Client: The target is a DUF4939 domain-containing protein from Fusarium: MMAEVQQLRTTIRNLQAQMNARPAATTNEGSNERDLGEALKPPKPEPFRGQAADVIPFLTRMKAHFRLYKNKLNTPTKKLLYTASLIQGDAKDWFEPILRDFLENDEEAQDQDTQNIFGNWDNFEQVLKDNFGVVNEE

The starting design is an antibody Fv: VH: EVQLVESGGGLVQPGGSLKLSCAASGFMFSDYVINWVRQAPGKGLEWVARIASKAYDSDTYYADSVKDRFTISRDDSKNTAYLQMNNLKTEDTAVYYCARTPRSPNDDSEYWGQGTLVTVSS VL: QTVVTQEPSLTVSPGGTVTLTCGSSTGAFTDRHRVNWVQQKPGQAPRGLIGSTNNRLSGTPARFSGSLLGGKAALTLSGVQPEDEAEYYCLLLLKDGYVFGGGTKLTVL

This is the structural model for those sequences.
Amino acid sequence: MMAEVQQLRTTIRNLQAQMNARPAATTNEGSNERDLGEALKPPKPEPFRGQAADVIPFLTRMKAHFRLYKNKLNTPTKKLLYTASLIQGDAKDWFEPILRDFLENDEEAQDQDTQNIFGNWDNFEQVLKDNFGVVNEE
Amino acid sequence: EVQLVESGGGLVQPGGSLKLSCAASGFMFSDYVINWVRQAPGKGLEWVARIASKAYDSDTYYADSVKDRFTISRDDSKNTAYLQMNNLKTEDTAVYYCARTPRSPNDDSEYWGQGTLVTVSS
Amino acid sequence: QTVVTQEPSLTVSPGGTVTLTCGSSTGAFTDRHRVNWVQQKPGQAPRGLIGSTNNRLSGTPARFSGSLLGGKAALTLSGVQPEDEAEYYCLLLLKDGYVFGGGTKLTVL
């Protein structure tokens, strides 16, 4: 368990370093505009640990963060890789198999649940709400 | 309906370059992985390159035999994938196919183009 | 590095049953491996038959089935028809690339 957490954190750091090393010319508009977050340097968002009351606040903070880094975090997989480092506690136990499938398998070989999550941020939001949110529907 | 059409094949001398196109229609192109597969005359199929969907950053992967000589790319606004082939060798002579392979384990669809012939000869 | 091996040729009578196999140089296949099967008839483009080891693709006749068998991927044809005479390739999906087997030429006599 602890060795797996350290391995995942190391893998995430390596992938994040690869993302940061990409040339600015490969960004949609990286010519003369930097992400606002590079100037403002906001603190890292608070982790999500699985509490139902924290689902919506966590998702709100993540979306705000994505707006501050819209060039560097401009695809669902980049967003989800960053978010994975902020999923802890009971939520980590749920997310770890999905992250492992994403990291160990090519896109076409991943389970449907993995592709749904890493391929679309709105799907991740819904799955997080379904698994950890309040079940009171109306 | 779903179609994939390769073009750009032809005769080229060793050391030369050629760019293949795979024009797609009938589906949301940016959502799919595209593969290039080749078949030398009288031989089996050989995987050449793959480009991931837009959601997966259009990441690229290559067979060892073509790494550093071939570049796969995509232009999702034109529904087209490309294979830039540089420093061509006689062993690169083949019919080149593009394919849309199943998106996930639950996807039951796969489509291939008709192929385009590349001949590398003096 | 990974080499994927198939029987070079097999013969089966119409109505018979045949199993084509696909093995890896790096070890036995498990449930964590994904293997696709592709059919190619002379003068035609390849056609997908099986995805993800055992998922029959749209248009694949029910007589084709994919499975794992003894550490290899297997394509079983039950009730073989003359039109099944073709070359069959397996495709191993690896993290950093794909590897085709050498192909099996199936003759229906």

How does it sit?

Consultant: The structures and outcomes here are all computed, not measured. HC and LC mark the binder's heavy and light chains, each numbered sequentially; residues with neither label are the target's.

The Fv sits over an acidic stretch of loop and helix. HC Arg50 forms a salt bridge with Asp106, LC Arg32 with Glu104, and LC Arg34 with Asp111. HC Val33 rests against Glu107 and Glu108, while HC Ala55, HC Tyr56 and HC Asp57 reach the region around Thr77.

Client: How do HC Val33Arg and LC Arg34Ile together affect the favourability of binding?

Consultant: It is predicted to fall sharply. The swaps crowd valine's site beside Glu107 and Glu108 and remove the charge paired with Asp111. Either could be responsible, since the mutant has no reliable modelled placement.

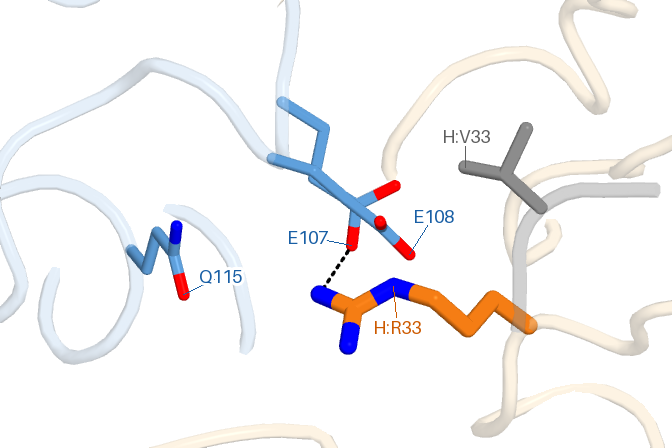
HC Val33Arg near target Glu107, Glu108 and Gln115, with the old side chain gray, the new one orange and target residues blue. In every panel, a dashed line is a polar contact in that particular model; the text follows the consensus of the predictions, so the two can differ.

Client: Is LC Arg34Tyr alone a tighter or looser binder than the baseline?

Consultant: Much looser, by prediction. Arginine lies against Ala109 and pairs with Asp111. Tyrosine's position is uncertain, but a neutral, bulky ring probably substitutes poorly for a flexible positive side chain.

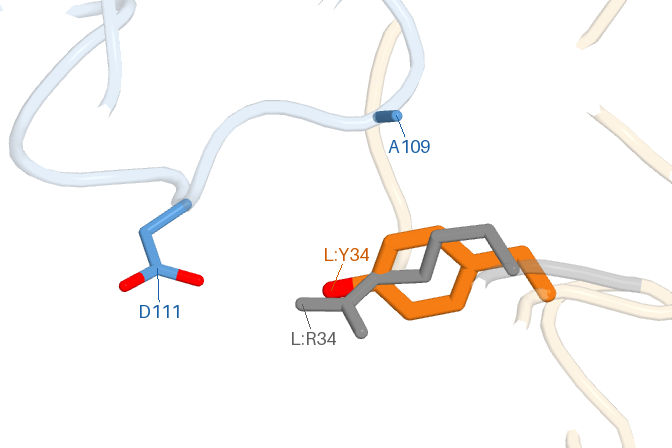
LC Arg34Tyr with target Ala109 and Asp111.

Client: Could HC Pro102Glu with HC Asn106Asp cost some grip?

Consultant: Yes, the predicted grip loosens greatly. The original residues only graze Glu108 and Gln112, and no dependable arrangement emerges for the mutant. Added negative charge may repel the target, or losing proline may unsettle the loop.

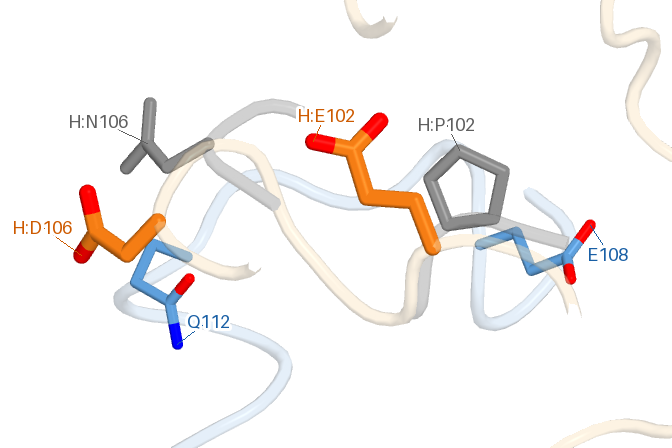
HC Pro102Glu and HC Asn106Asp with target Glu108 and Gln112.

Client: True or false: LC Arg32Gly with LC Arg34Lys would outperform the baseline.

Consultant: False, they are predicted to roughly tie, so the baseline stays. The salt bridges to Glu104 and Asp111 disappear; glycine brushes Asn105, and lysine keeps the Ala109 contact. HC Arg103 gains a bridge to Glu107, which may compensate. Lysine also preserves a positive charge near the acidic surface.

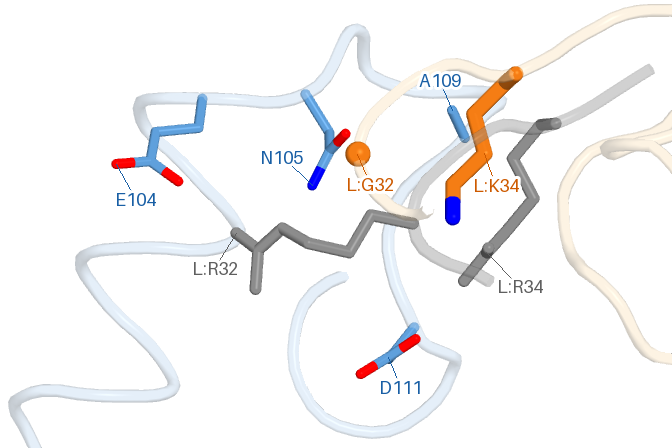
LC Arg32Gly and LC Arg34Lys with target Glu104, Asn105, Ala109 and Asp111.

Client: What does HC Ala52Ile do to the favourability of binding?

Consultant: It drops steeply in the prediction. Alanine makes only slight contact with Glu107. The mutant cannot be placed with confidence, but a larger, branched side chain may not fit this part of the loop.

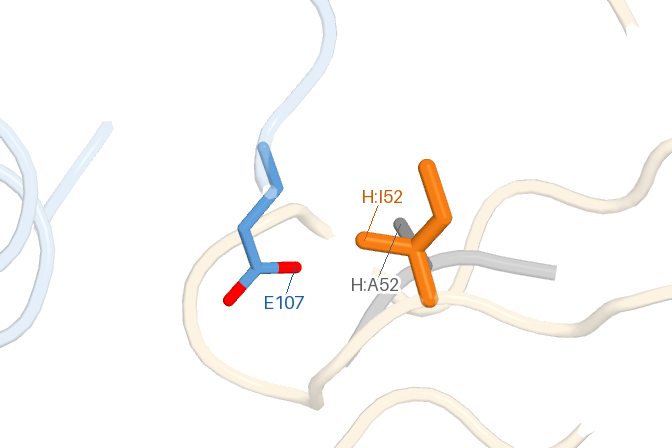
HC Ala52Ile with target Glu107.

Client: Tighter or looser with HC Tyr56Phe and HC Arg103Gln?

Consultant: Far looser, as modelled. Tyrosine nestles against Thr77, Phe102, Glu107 and Gln110, hydrogen-bonding to the last, while HC Arg103 has a backbone hydrogen bond with Gln115. The mutant gives up a hydroxyl and a positive charge, but its contacts are unresolved and the effects cannot be separated.

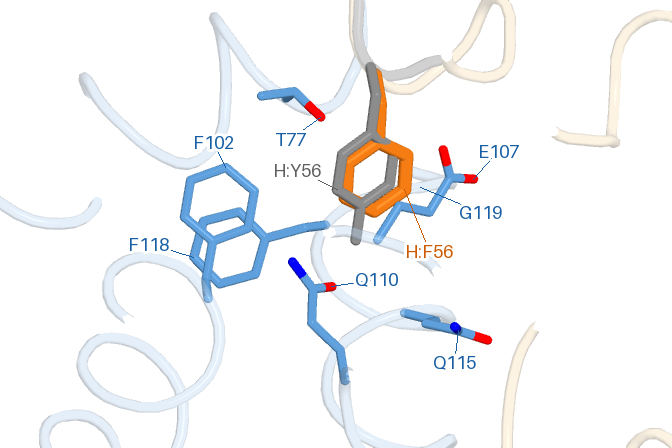
HC Tyr56Phe with target residues including Thr77, Phe102, Glu107 and Gln110.

Client: Could LC Leu93Glu weaken the hold?

Consultant: Yes, the computed hold weakens severely. Leucine scarcely meets Ala109, so lost contact explains little, and the mutant has no trustworthy placement. An acid may be unwelcome so near the target's own.

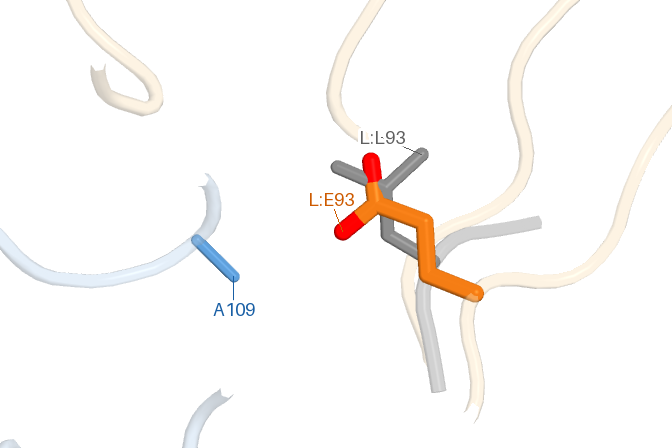
LC Leu93Glu with target Ala109.

Client: True or false: HC Arg50Leu would beat the baseline.

Consultant: False, it is expected to underperform badly. Arginine both presses against Asp106 and pairs with its charge. Where leucine would sit is unclear, but it cannot form that salt bridge, which suggests the pairing matters.

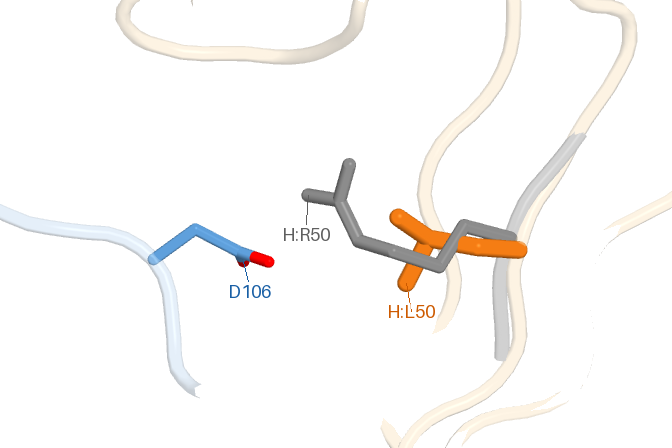
HC Arg50Leu with target Asp106, the mutant laid onto the earlier design's pose.

Client: How does the favourability of binding respond to HC Thr101Phe?

Consultant: It is predicted to rise, and this mutant becomes the baseline. Threonine's hydrogen bond to Glu108 gives way to a glancing contact. LC Arg34 trades its Asp111 bridge for a hydrogen bond to the Glu108 backbone, and LC Lys95 leaves Asn105. These contacts do not readily explain the gain.

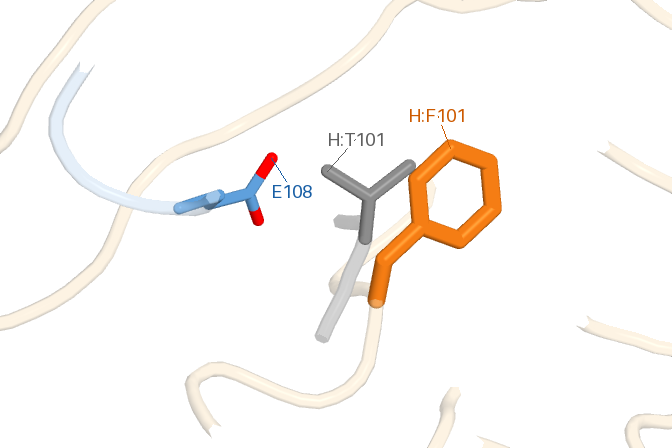
HC Thr101Phe with target Glu108.

Client: Against that baseline, is HC Val33Lys with HC Tyr56Asn tighter or looser?

Consultant: Much looser in the prediction, with no credible docked arrangement. Lysine may be too long for valine's place against Glu107 and Glu108, and asparagine too small to span Phe102 and Gln110 as tyrosine does. Neither swap is isolated here.

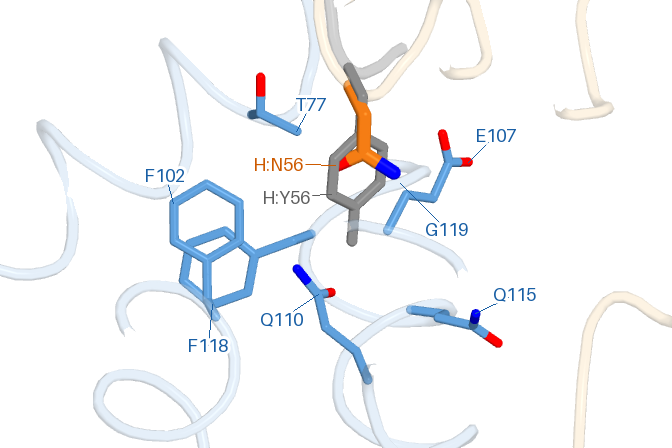
HC Tyr56Asn near target Thr77, Phe102, Glu107 and Gln110, the mutant laid onto the earlier design's pose.

Client: Could HC Ser104Asp with LC Tyr98Lys cost some grip?

Consultant: No, the predicted grip tightens, and both swaps join the baseline. Aspartate lies against Gln112 as serine does. Lysine replaces tyrosine's hydrogen bond to Glu108 with salt bridges to Asp106 and Glu108. HC Phe101 and LC Leu93 settle against Glu108, and LC Arg34 returns from that residue's backbone to Asp111, although HC Ala55 leaves Pro76. Better charge pairing is a plausible cause, but the credit belongs to the pair.

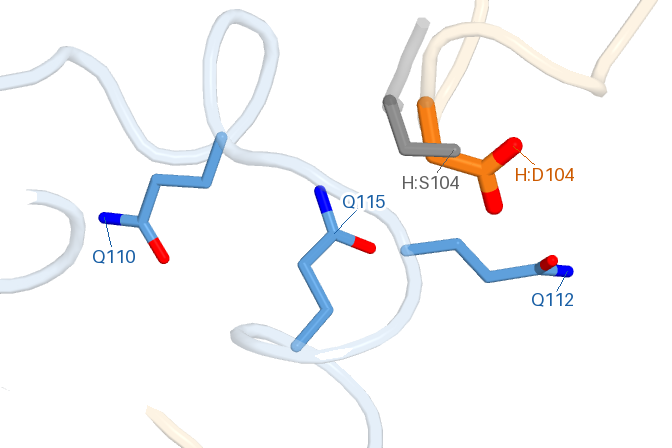
HC Ser104Asp with target Gln110, Gln112 and Gln115, the old binder laid onto the new pose.

Client: True or false: HC Val33Thr with LC Leu94Gly would outperform this baseline.

Consultant: False, it is predicted to underperform. Threonine stays against Glu108 but exchanges valine's packing against Glu107 for a hydrogen bond. Leucine skims Asp106, and glycine skims it and Asn105. Lost nonpolar packing or a floppier LC loop could outweigh the new bond.

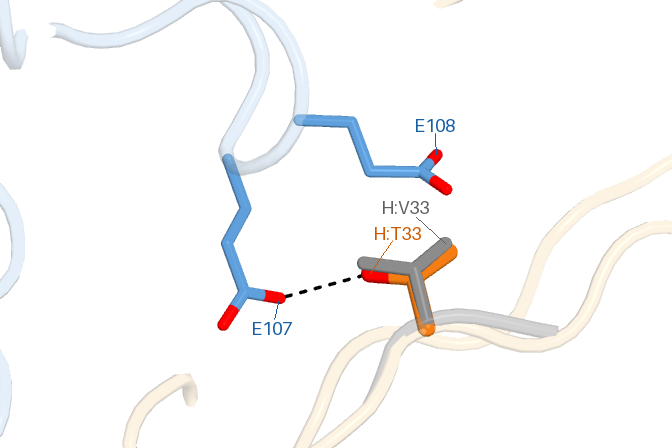
HC Val33Thr with target Glu107 and Glu108.

Client: How does HC Tyr56Phe by itself affect the favourability of binding?

Consultant: It goes down in the model. The ring keeps Phe102 and Glu107 and picks up Phe118, but loses Thr77 and Gln110, hydrogen bond included. HC Arg50 also loses its packing against Asp106. HC Ala55 gains contacts with Pro76 and Thr77, and HC Asp57 with Lys78, yet these apparently cannot make up for the missing hydroxyl.

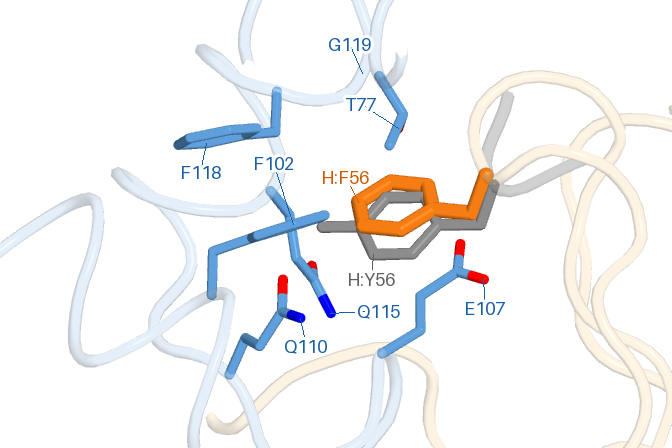
HC Tyr56Phe with target residues including Thr77, Phe102, Glu107, Gln110 and Phe118.

Client: Is HC Pro105Asp with LC Asp96Phe tighter or looser?

Consultant: Tighter, by prediction, and both swaps carry forward. Proline touches Asp111, whereas its replacement has no lasting target contact. On the LC, an aspartate without a steady partner becomes a ring lying across Glu104, Asn105 and Asp106. HC Ala55 gains contacts with Pro76 and Thr77, and HC Tyr56 with Phe118, while HC Arg50 loses packing against Asp106, and HC Phe101 and LC Leu93 against Glu108. Covering more surface while removing an acid near the target's acids probably helps, though neither swap is assessed alone.

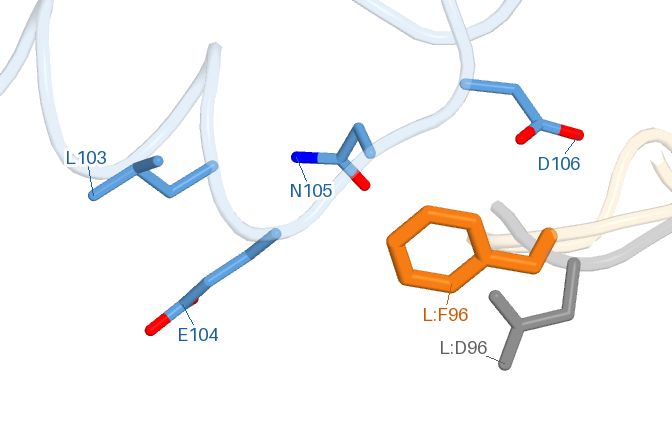
LC Asp96Phe with target Leu103, Glu104, Asn105 and Asp106, the old binder laid onto the new pose.

Client: Could LC Arg34Met cost the binder some grip?

Consultant: Yes, the modelled grip loosens. Methionine rests on Ala109 but cannot bridge to Asp111. Since the mutant containing lysine here ties its baseline without that bridge, positive charge may matter more than the exact pairing.

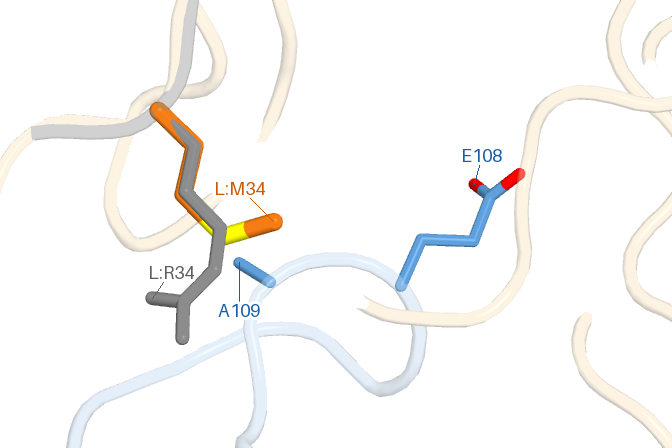
LC Arg34Met with target Glu108 and Ala109, the old binder laid onto the new pose.

Client: Which design comes out best overall?

Consultant: The one carrying HC Thr101Phe, HC Ser104Asp, HC Pro105Asp, LC Asp96Phe and LC Tyr98Lys. It is predicted to bind far better than the start, with a confidently modelled interface.

Its sequence is: VH: EVQLVESGGGLVQPGGSLKLSCAASGFMFSDYVINWVRQAPGKGLEWVARIASKAYDSDTYYADSVKDRFTISRDDSKNTAYLQMNNLKTEDTAVYYCARFPRDDNDDSEYWGQGTLVTVSS VL: QTVVTQEPSLTVSPGGTVTLTCGSSTGAFTDRHRVNWVQQKPGQAPRGLIGSTNNRLSGTPARFSGSLLGGKAALTLSGVQPEDEAEYYCLLLLKFGKVFGGGTKLTVL

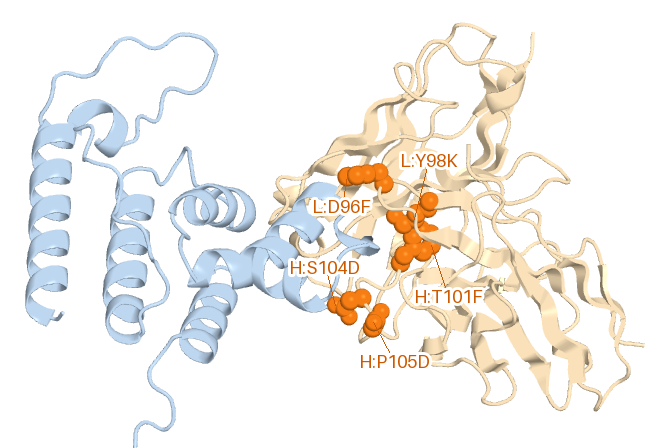
The whole final complex, with the target pale blue, the binder pale orange and side chains that differ from the start as orange spheres.

Client: What does this target want from a binder?

Consultant: The predictions favour positive side chains facing its acidic stretch: HC Arg50 at Asp106, HC Arg103 at Glu107, LC Lys98 at Glu108 and LC Arg34 at Asp111. They also favour aromatic rings: HC Tyr56 against Phe102 and Phe118, with its hydrogen bond to Gln110; LC Phe96 across Glu104 to Asp106; and HC Phe101, for less evident reasons. Small nonpolar residues appear to suit HC positions 33 and 52, although the evidence for HC 33, like that for HC 103, LC 96 and LC 98, comes from paired swaps.

They disfavour removing the charge at HC 50 or LC 34, losing the hydroxyl at HC 56, enlarging HC 52, and placing acids at LC 93 or at HC 102 and HC 106 together. Acids are not excluded everywhere: the best design carries them at HC 104, beside neutral Gln112, and at HC 105, which makes no steady contact with the target.